Client: What stands out at this site is a phenylalanine in the nanobody's third CDR loop, surrounded by side chains of the target. The target is an outer membrane beta-barrel protein from Acidobacteriaceae, and the sequence may cover only one domain of it.
Target sequence: MYRSCWKPSLMFAALLVASLFAQPASAQSYLKNSEVGLNVFGQFTSSSNGNGIEVKPLDSIGGQATFRHVYSPLLGYEAGYGYTRFSDRYSSYPFAIQHNVHEFEGSYLLSSPSLLGVRPFGLAGVSALLYAPTLNGGQNASAQARAAITFGVGGDFPILTSHFGLRVQYRGLYHQTPDYGDPRFKTGTWRLSSEPAVGAYLHF
Starting nanobody: EVQLVESGGGLVQAGGSLRLFCAASGFTISGDDVAWLRQAPGKRREWVALIGYGGDTDYADSVKDRFTISRDNAKNTVSLQMNSLKPEDTAIYFCARQDGNFDVLWGQGTQVTVSS

Modelled complex:
């Protein structure tokens, strides 16, 4: 039974973390006003009804990774990647259609100074939502991209240091209902996906 | 010819059990999603249970914990075990499959009648 086998793994983790701080000086200066975040979100999408077709989405859970950079005291941007997997029931179709949904975000970020121990923020931008049918049906159908108007609000709660904290947010994604180019699924409607989230961030 | 054939329907008393079978002929069912749907008299057809080609299952809330869908690839069948049957479960039960291009094949249906 070996008692110290995890020490080399801890050293590798420390070396990997240290290599992030050994970036060239210009990259380190840019990274200094940056944050990375990881969130878990709930996905709650509105039903839509159009062209004689009703679409009822199911709720799901997803994950999101974000990168933020602040280039003035109140302004920055966020780039993000999110993933969730949920089903839509089309009234015209006897099966639920399950999607892998990849969410590629680019948003402007507006932050305010700390207020009662919280740093509030807002974001507005666009996302590309890639709806890919799952291996449980439709796996030979082409994935469909939908542009989304993206908006959100939230707050950061520093913990222990100014470099680490909790993030609570809401993100809305307003986009066309997917149809995969199939008339049986074509509603001609837009719908809102609501993504309340909690997570953590690391500030450089 | 490509078809699905349901069997196992019949009359049963409330609280009893039935097992429905959906047999595929002319194709291999293991590569497709299979669902059971039902239609009660005077009502629209509703979804009951699904088994994906990857083995994932899902159930309507009204039958969750009472019905179990399973697949037997050696026999090229999908079955629906229905326990704790209620009179409101009375309907014609259909199996259907979708392939990877959203194409649907329907069975002819089998009658399930639950008496009180």
């Amino acid at each position: 039974m070996y008692r110290s086998c995890w020490k080399p793994s801890l050293m590798f983790a420390a070396l990997l973390v240290a290599s992030l701080f050994a970036q060239p000086a210009s990259a380190q200066s840019y990274l200094k006003n940056s944050e990375v975040g990881l969130n878990v979100f709930g996905q709650f999408t509105s039903s839509s009804n159009g062209n004689g077709i009703e679409v009822k989405p199911l709720d799901s859970i997803g994950g999101q990774a974000t990168f933020r950079h602040v280039y003035s005291p109140l302004l920055g941007y966020e780039a993000g990647y999110g993933y969730t997997r949920f089903s839509d029931r089309y009234s015209s179709y006897p099966f639920a259609i399950q999607h892998n949904v990849h969410e590629f975000e680019g948003s402007y970020l507006l932050s305010s100074p700390s207020l009662l121990g919280v740093r509030p923020f807002g974001l507005a931008g666009v996302s590309a939502l890639l709806y890919a049918p799952t291996l449980n049906g439709g796996q030979n159908a082409s994935a469909q991209a939908r542009a989304a108007i993206t908006f959100g609000v939230g707050g950061d709660f520093p913990i222990l240091t100014s470099h680490f904290g909790l993030r609570v947010q809401y993100r809305g994604l307003y986009h066309q209902t997917p149809d995969y180019g199939d008339p049986r699924f074509k509603t001609g409607t837009w719908r809102l996906s609501s993504e309340p989230a909690v997570g953590a961030y690391l500030h450089f | 010819e490509v078809q699905l054939v349901e069997s196992g329907g019949g009359l049963v008393q409330a609280g009893g059990s039935l097992r429905l079978f959906c047999a595929a002929s002319g194709f291999t069912i293991s590569g497709d999603d299979v669902a059971w749907l039902r239609q009660a008299p005077g009502k629209r057809r509703e979804w009951v249970a699904l088994i994906g080609y990857g083995g994932d299952t899902d159930y309507a809330d009204s039958v969750k914990d009472r019905f179990t869908i399973s697949r037997d690839n050696a026999k090229n069948t999908v079955s629906l075990q229905m326990n704790s049957l209620k009179p409101e479960d009375t309907a014609i039960y259909f199996c259907a499959r979708q392939d990877g291009n959203f194409d649907v094949l329907w069975g002819q249906g089998t009658q399930v009648t639950v008496s009180s």
What does that phenylalanine do, and how far can I trust the answer?

Consultant: Both the structures and the rankings are computed from predicted complexes; nothing here is measured. Residues are numbered sequentially along each chain. The phenylalanine is the binder's Phe102, modelled in a pocket formed by the target's Tyr93, Ile97, Pro133, Gly138, Ala141, Tyr180 and Phe185. Its backbone also hydrogen-bonds to the target's Tyr93 and Arg184. Nearby, the binder's Ala35, Leu50, Ala96 and Gln98 gather around the target's Phe95.

Client: Take a mutant with two substitutions, G31S in CDR1 and G54M in CDR2. How does it compare with the starting design?

Consultant: It ranks about level, so the starting design stays the incumbent. Gly31 only grazes the target's Gln139, and Ser31 loses even that. Position 54 has no lasting target contact as either glycine or methionine. With so little touching the target, a flat result is unsurprising.

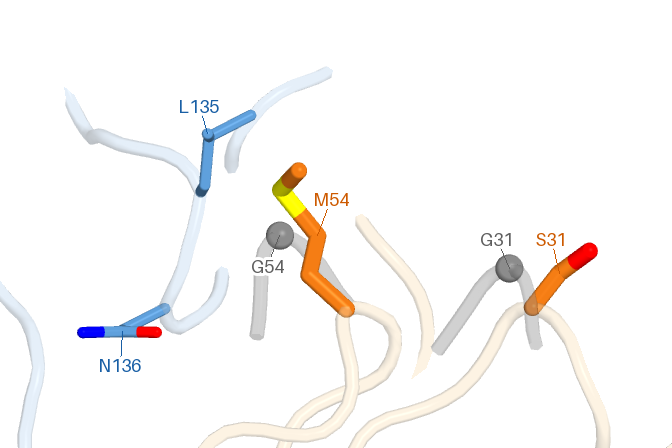
Close-up of G54M and G31S, with the old side chains gray, the new ones orange and the target's Leu135 and Asn136 blue. These views use one predicted model apiece and draw its polar contacts as dashes; the discussion ignores those that don't recur across predictions.

Client: Now D33H in CDR1 together with F102W in that central pocket?

Consultant: The pair is predicted to be tolerated, with no real change in rank, and the incumbent stays. Asp33 only brushes the target, whereas His33 lies against Phe95 and Asn136 and hydrogen-bonds to Asn136. Trp102 keeps all of Phe102's contacts and adds Gly137, while the binder's Asp103 gains a salt bridge to the target's Arg184. The likely reason position 102 copes is that tryptophan is also large and aromatic. Why the added contacts bring no gain is not clear from the model.

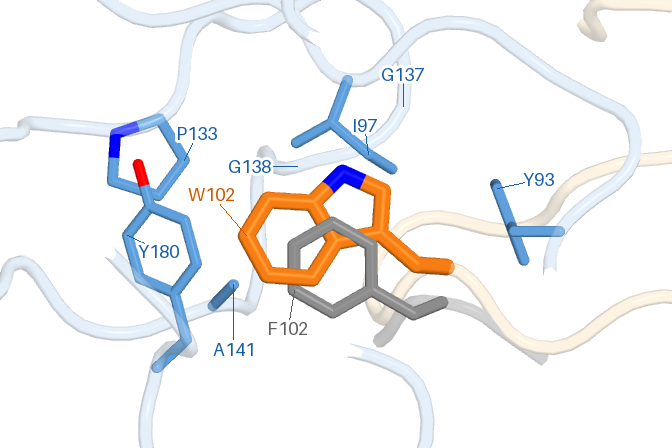
Close-up of F102W beside the target's Tyr93, Ile97, Pro133, Gly137, Gly138, Ala141 and Tyr180.

Client: And F102Y alone? It adds just one hydroxyl group.

Consultant: Predicted affinity is far lower, and the incumbent is unchanged. The prediction no longer settles on a reliable placement for the nanobody, so there are no new contacts to read. Since this is a single substitution, the loss belongs to it. Perhaps the polar hydroxyl suits this mostly nonpolar pocket poorly.

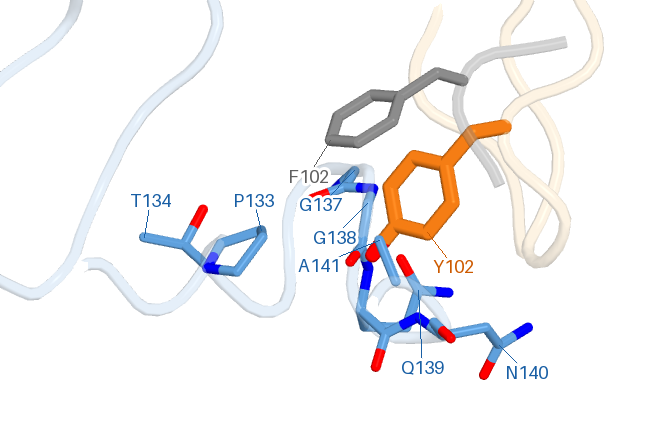
Close-up of F102Y, laid onto the earlier design's pose, near the target's Pro133, Thr134, Gly137, Gly138, Gln139, Asn140 and Ala141.

Client: What about D33Q in CDR1 with D99S in CDR3?

Consultant: This mutant ranks higher and becomes the incumbent, carrying both substitutions forward. Gln33 lies against the target's Phe95, and its side chain hydrogen-bonds to the backbone of Asn136. Position 99 has no lasting contact before or after. Gln33 therefore offers the more visible explanation, an uncharged polar side chain in place of a charged one, but the two changes were not separated.

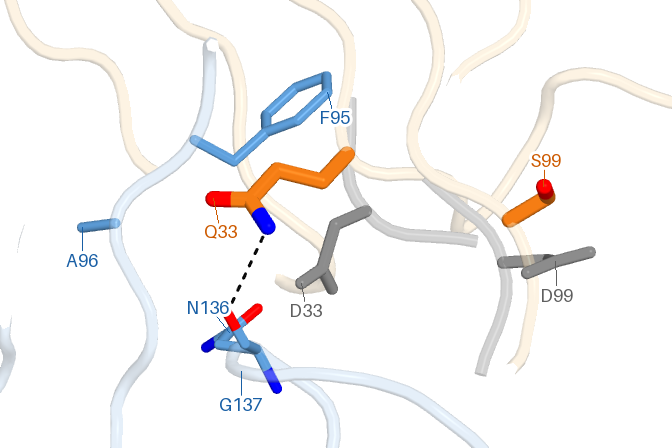
Close-up of D33Q and D99S near the target's Phe95, Ala96, Asn136 and Gly137.

Client: From that incumbent, consider S99D, which restores the original aspartate, along with F102G.

Consultant: The combination is predicted to destabilize the complex severely, so the incumbent holds. No dependable placement emerges. Glycine has no side chain to fill the space Phe102 occupies, which probably matters most, though S99D changes at the same time.

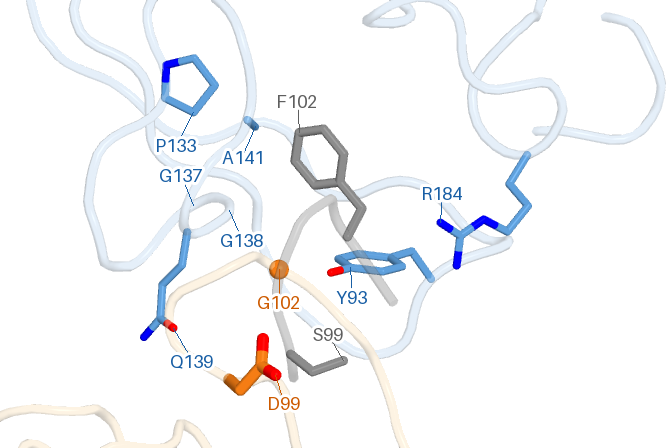
Close-up of F102G and S99D, laid onto the earlier design's pose, near the target's Tyr93, Pro133, Gly137, Gly138, Gln139, Ala141 and Arg184.

Client: Next, G52S in CDR2 and N101M in CDR3, right beside Phe102?

Consultant: That one ranks lower, and the incumbent stays. Ser52 grazes the target's Asn136 just as Gly52 does. Met101 reaches Ile97, Pro133, Gly138, Ala141, Tyr180 and Phe185, all neighbors of Phe102, while Phe102 loses both its packing against Tyr93 and its backbone hydrogen bond to it. The bulky, nonpolar methionine may be competing for Phe102's pocket, but the pair does not isolate its effect.

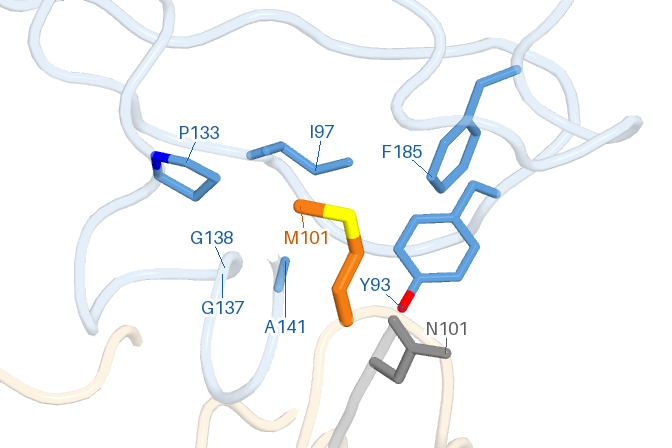
Close-up of N101M near the target's Tyr93, Ile97, Pro133, Gly137, Gly138, Ala141 and Phe185.

Client: Suppose Q98H accompanies F102Y.

Consultant: Predicted affinity is lower, so neither change is kept. His98 retains the hydrogen bond to the target's Tyr93 and touches Phe95, Gly137 and Gln139. Tyr102 is placed this time, but it loses Pro133, Gly137, Gly138 and Tyr180, plus the backbone hydrogen bond to Tyr93. That again fits a hydroxyl being unwelcome in the pocket, although His98 could contribute.

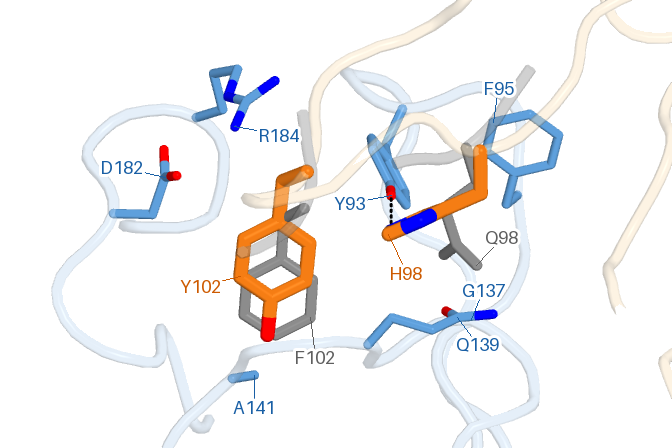
Close-up of F102Y and Q98H near the target's Tyr93, Phe95, Gly137, Gln139, Ala141, Asp182 and Arg184.

Client: How about R97K with F102V, both in CDR3?

Consultant: Together they are predicted to be highly damaging, and the incumbent remains. The model finds no trustworthy arrangement for this mutant. Arg97 makes only a glancing contact with the target's Phe95, and lysine keeps the positive charge. Valine, smaller and not aromatic, is the likelier problem, though the test does not prove it.

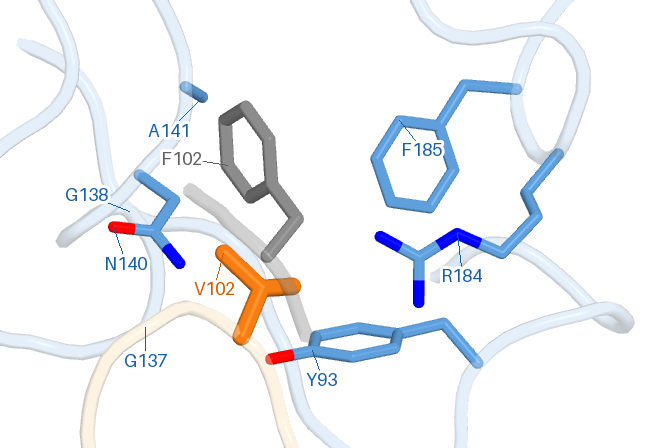
Close-up of F102V near the target's Tyr93, Gly137, Gly138, Asn140, Ala141, Arg184 and Phe185.

Client: Then Q98E on its own, which swaps a neutral side chain for a negative one of similar size?

Consultant: It is predicted to be advantageous, and Glu98 joins the incumbent. Gln98 hydrogen-bonds to the target's Tyr93 and lies against Tyr93 and Phe95. Glu98 keeps all of that, then adds contact with Gly138 and a side-chain hydrogen bond to its backbone. Phe102 gives up its backbone hydrogen bond to Tyr93, yet the overall result is still better. The negative charge may strengthen the polar contacts here.

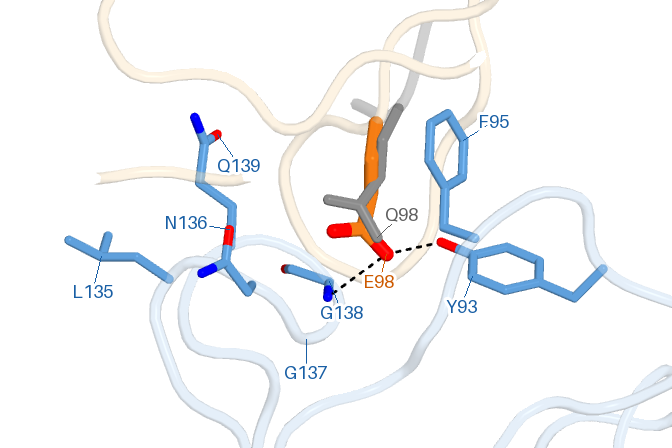
Close-up of Q98E near the target's Tyr93, Phe95, Leu135, Asn136, Gly137, Gly138 and Gln139.

Client: Would more bulk help elsewhere, with A35V in CDR1 and Y53W in CDR2?

Consultant: This mutant ranks lower, leaving the incumbent in place. Val35 adds Pro94 to Ala35's contact with the target's Phe95, and Trp53 adds Asn136 to Tyr53's contact with Leu135. Meanwhile, Asp32 loses its hydrogen bond to Gln139, and Leu50 loses Phe95. The extra size may disturb those neighbors, but which substitution is responsible remains open.

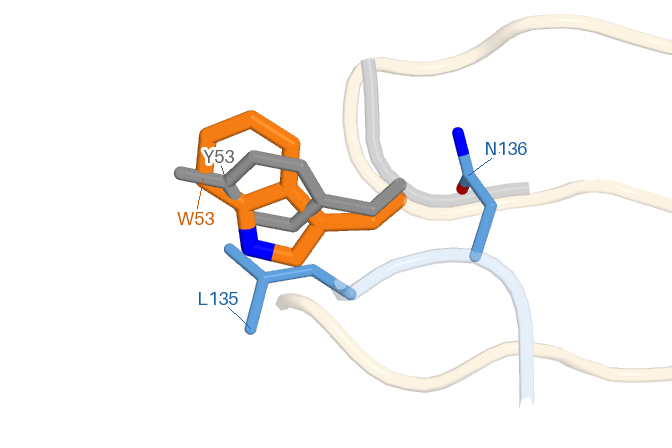
Close-up of Y53W near the target's Leu135 and Asn136.

Client: What do two threonines do, G31T in CDR1 and G52T in CDR2?

Consultant: The complex is predicted to be stabilized, and both threonines enter the incumbent. Their own contacts hardly explain it: Thr31 has no lasting one, and Thr52 only skims the target's Asn136, as glycine did. The visible gains lie elsewhere. Gln33 now touches Ala96, and Trp47 packs against Pro94 and hydrogen-bonds to its backbone. Against that, Val104 and Trp106 lose contact with Pro94. The cause remains uncertain, as does each threonine's share.

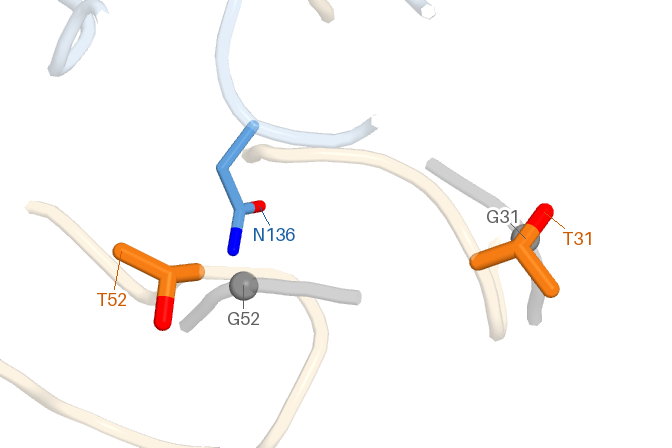
Close-up of G52T and G31T near the target's Asn136.

Client: And Y53T in CDR2 with F102V?

Consultant: Predicted affinity is much lower, so the incumbent stands. Once more, no placement can be relied on. Both substitutions replace an aromatic side chain with a smaller one: Tyr53 at the target's Leu135, and Phe102 in the central pocket. Losing that aromatic bulk is a plausible cause, but the two losses cannot be told apart.

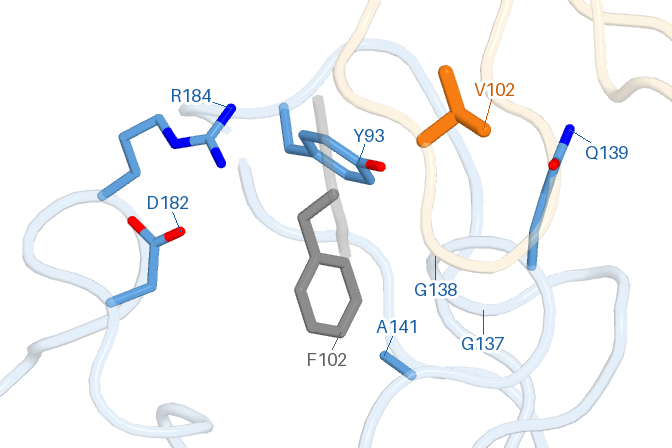
Close-up of F102V, laid onto the earlier design's pose, near the target's Tyr93, Gly137, Gly138, Gln139, Ala141, Asp182 and Arg184.

Client: Consider D32Y alone, in CDR1.

Consultant: It is predicted to destabilize the complex, and the incumbent keeps Asp32. Aspartate hydrogen-bonds to the target's Gln139; Tyr32 merely packs against it. Glu98 also loses its hydrogen bond to Tyr93 and its contact with Gly138. A small, charged side chain seems better suited to polar Gln139 than a bulky aromatic one.

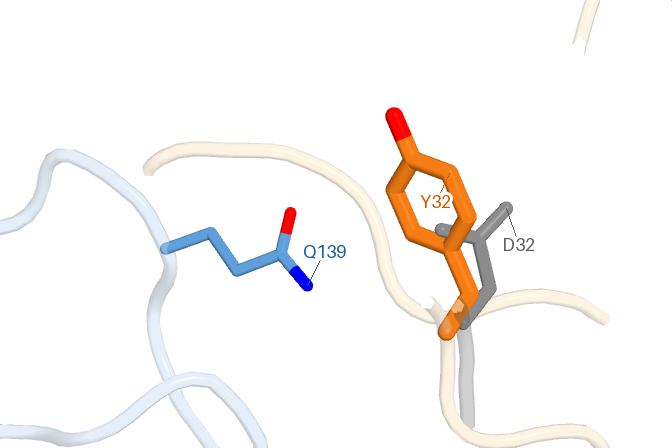
Close-up of D32Y near the target's Gln139.

Client: If D32E retains the charge, what happens when A35W comes with it?

Consultant: The pair ranks far lower, and the incumbent is unchanged. Glu32 does keep the hydrogen bond to the target's Gln139. Trp35 still meets Phe95 but loses Pro94, while Gln33 loses its contacts with Phe95 and Ala96, including the hydrogen bond to Ala96's backbone. Tryptophan's size probably crowds this spot, though D32E is not cleared.

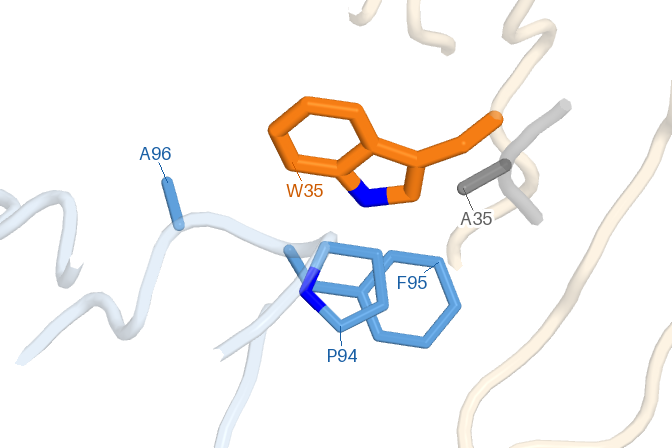
Close-up of A35W near the target's Pro94, Phe95 and Ala96.

Client: And I29L, also in CDR1?

Consultant: Nothing much changes in the ranking, so Ile29 stays. Neither side chain has a lasting target contact, and the two are similar in size and equally nonpolar.

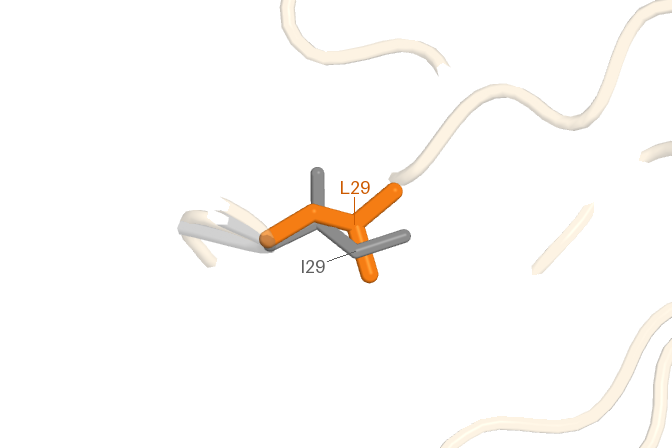
Close-up of I29L, with no target residue near enough to be drawn.

Client: Which design does that leave in front?

Consultant: The incumbent with G31T, D33Q, G52T, Q98E and D99S, which ranks far above the starting design with a confidently predicted interface.
Best design: EVQLVESGGGLVQAGGSLRLFCAASGFTISTDQVAWLRQAPGKRREWVALITYGGDTDYADSVKDRFTISRDNAKNTVSLQMNSLKPEDTAIYFCARESGNFDVLWGQGTQVTVSS

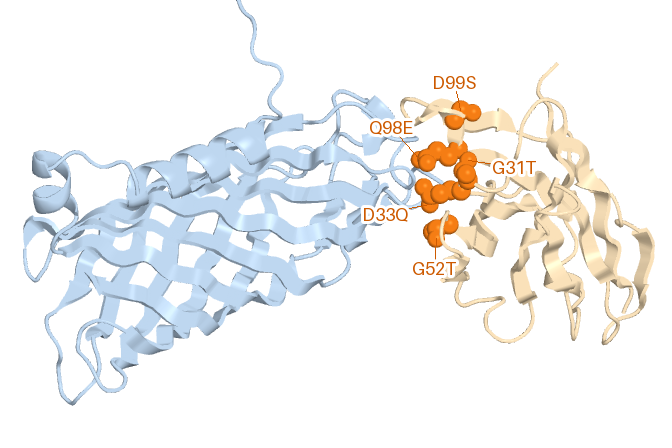
The whole final complex, with the target pale blue, the binder pale orange and the side chains that differ from the start shown as orange spheres.

Client: So what does this target want from a binder?

Consultant: The predictions favor a large, nonpolar aromatic at position 102, set among the target's Tyr93, Ile97, Tyr180 and Phe185. Phenylalanine serves best so far and tryptophan is tolerated. Tyrosine alone is heavily penalized, and glycine and valine appear only in failing pairs.

Around that anchor, polar side chains matter. Glutamate at 98 is the clearest single gain, reaching Tyr93 and Gly138. Aspartate at 32 suits Gln139 better than tyrosine does. Glutamine at 33 looks favorable beside Phe95, Ala96 and Asn136, though it arrived together with D99S.

At 35, facing Pro94 and Phe95, small alanine is the safer choice: valine and tryptophan both appear in losing pairs. Tyrosine at 53, against Leu135, is likewise best kept, and methionine at 101 is suspect beside Phe102. Trp47 and Asp58, which meets the target's Arg89 in a modelled salt bridge, were never varied, so their importance is only inferred from contacts.

Above all, avoid shrinking the residue at 102 or adding a hydroxyl there, and be wary of bulk at 32 and 35. Positions 29 and 54 make little contact and offer little leverage. The threonines at 31 and 52 are worth keeping as a pair, even though the contacts do not fully say why.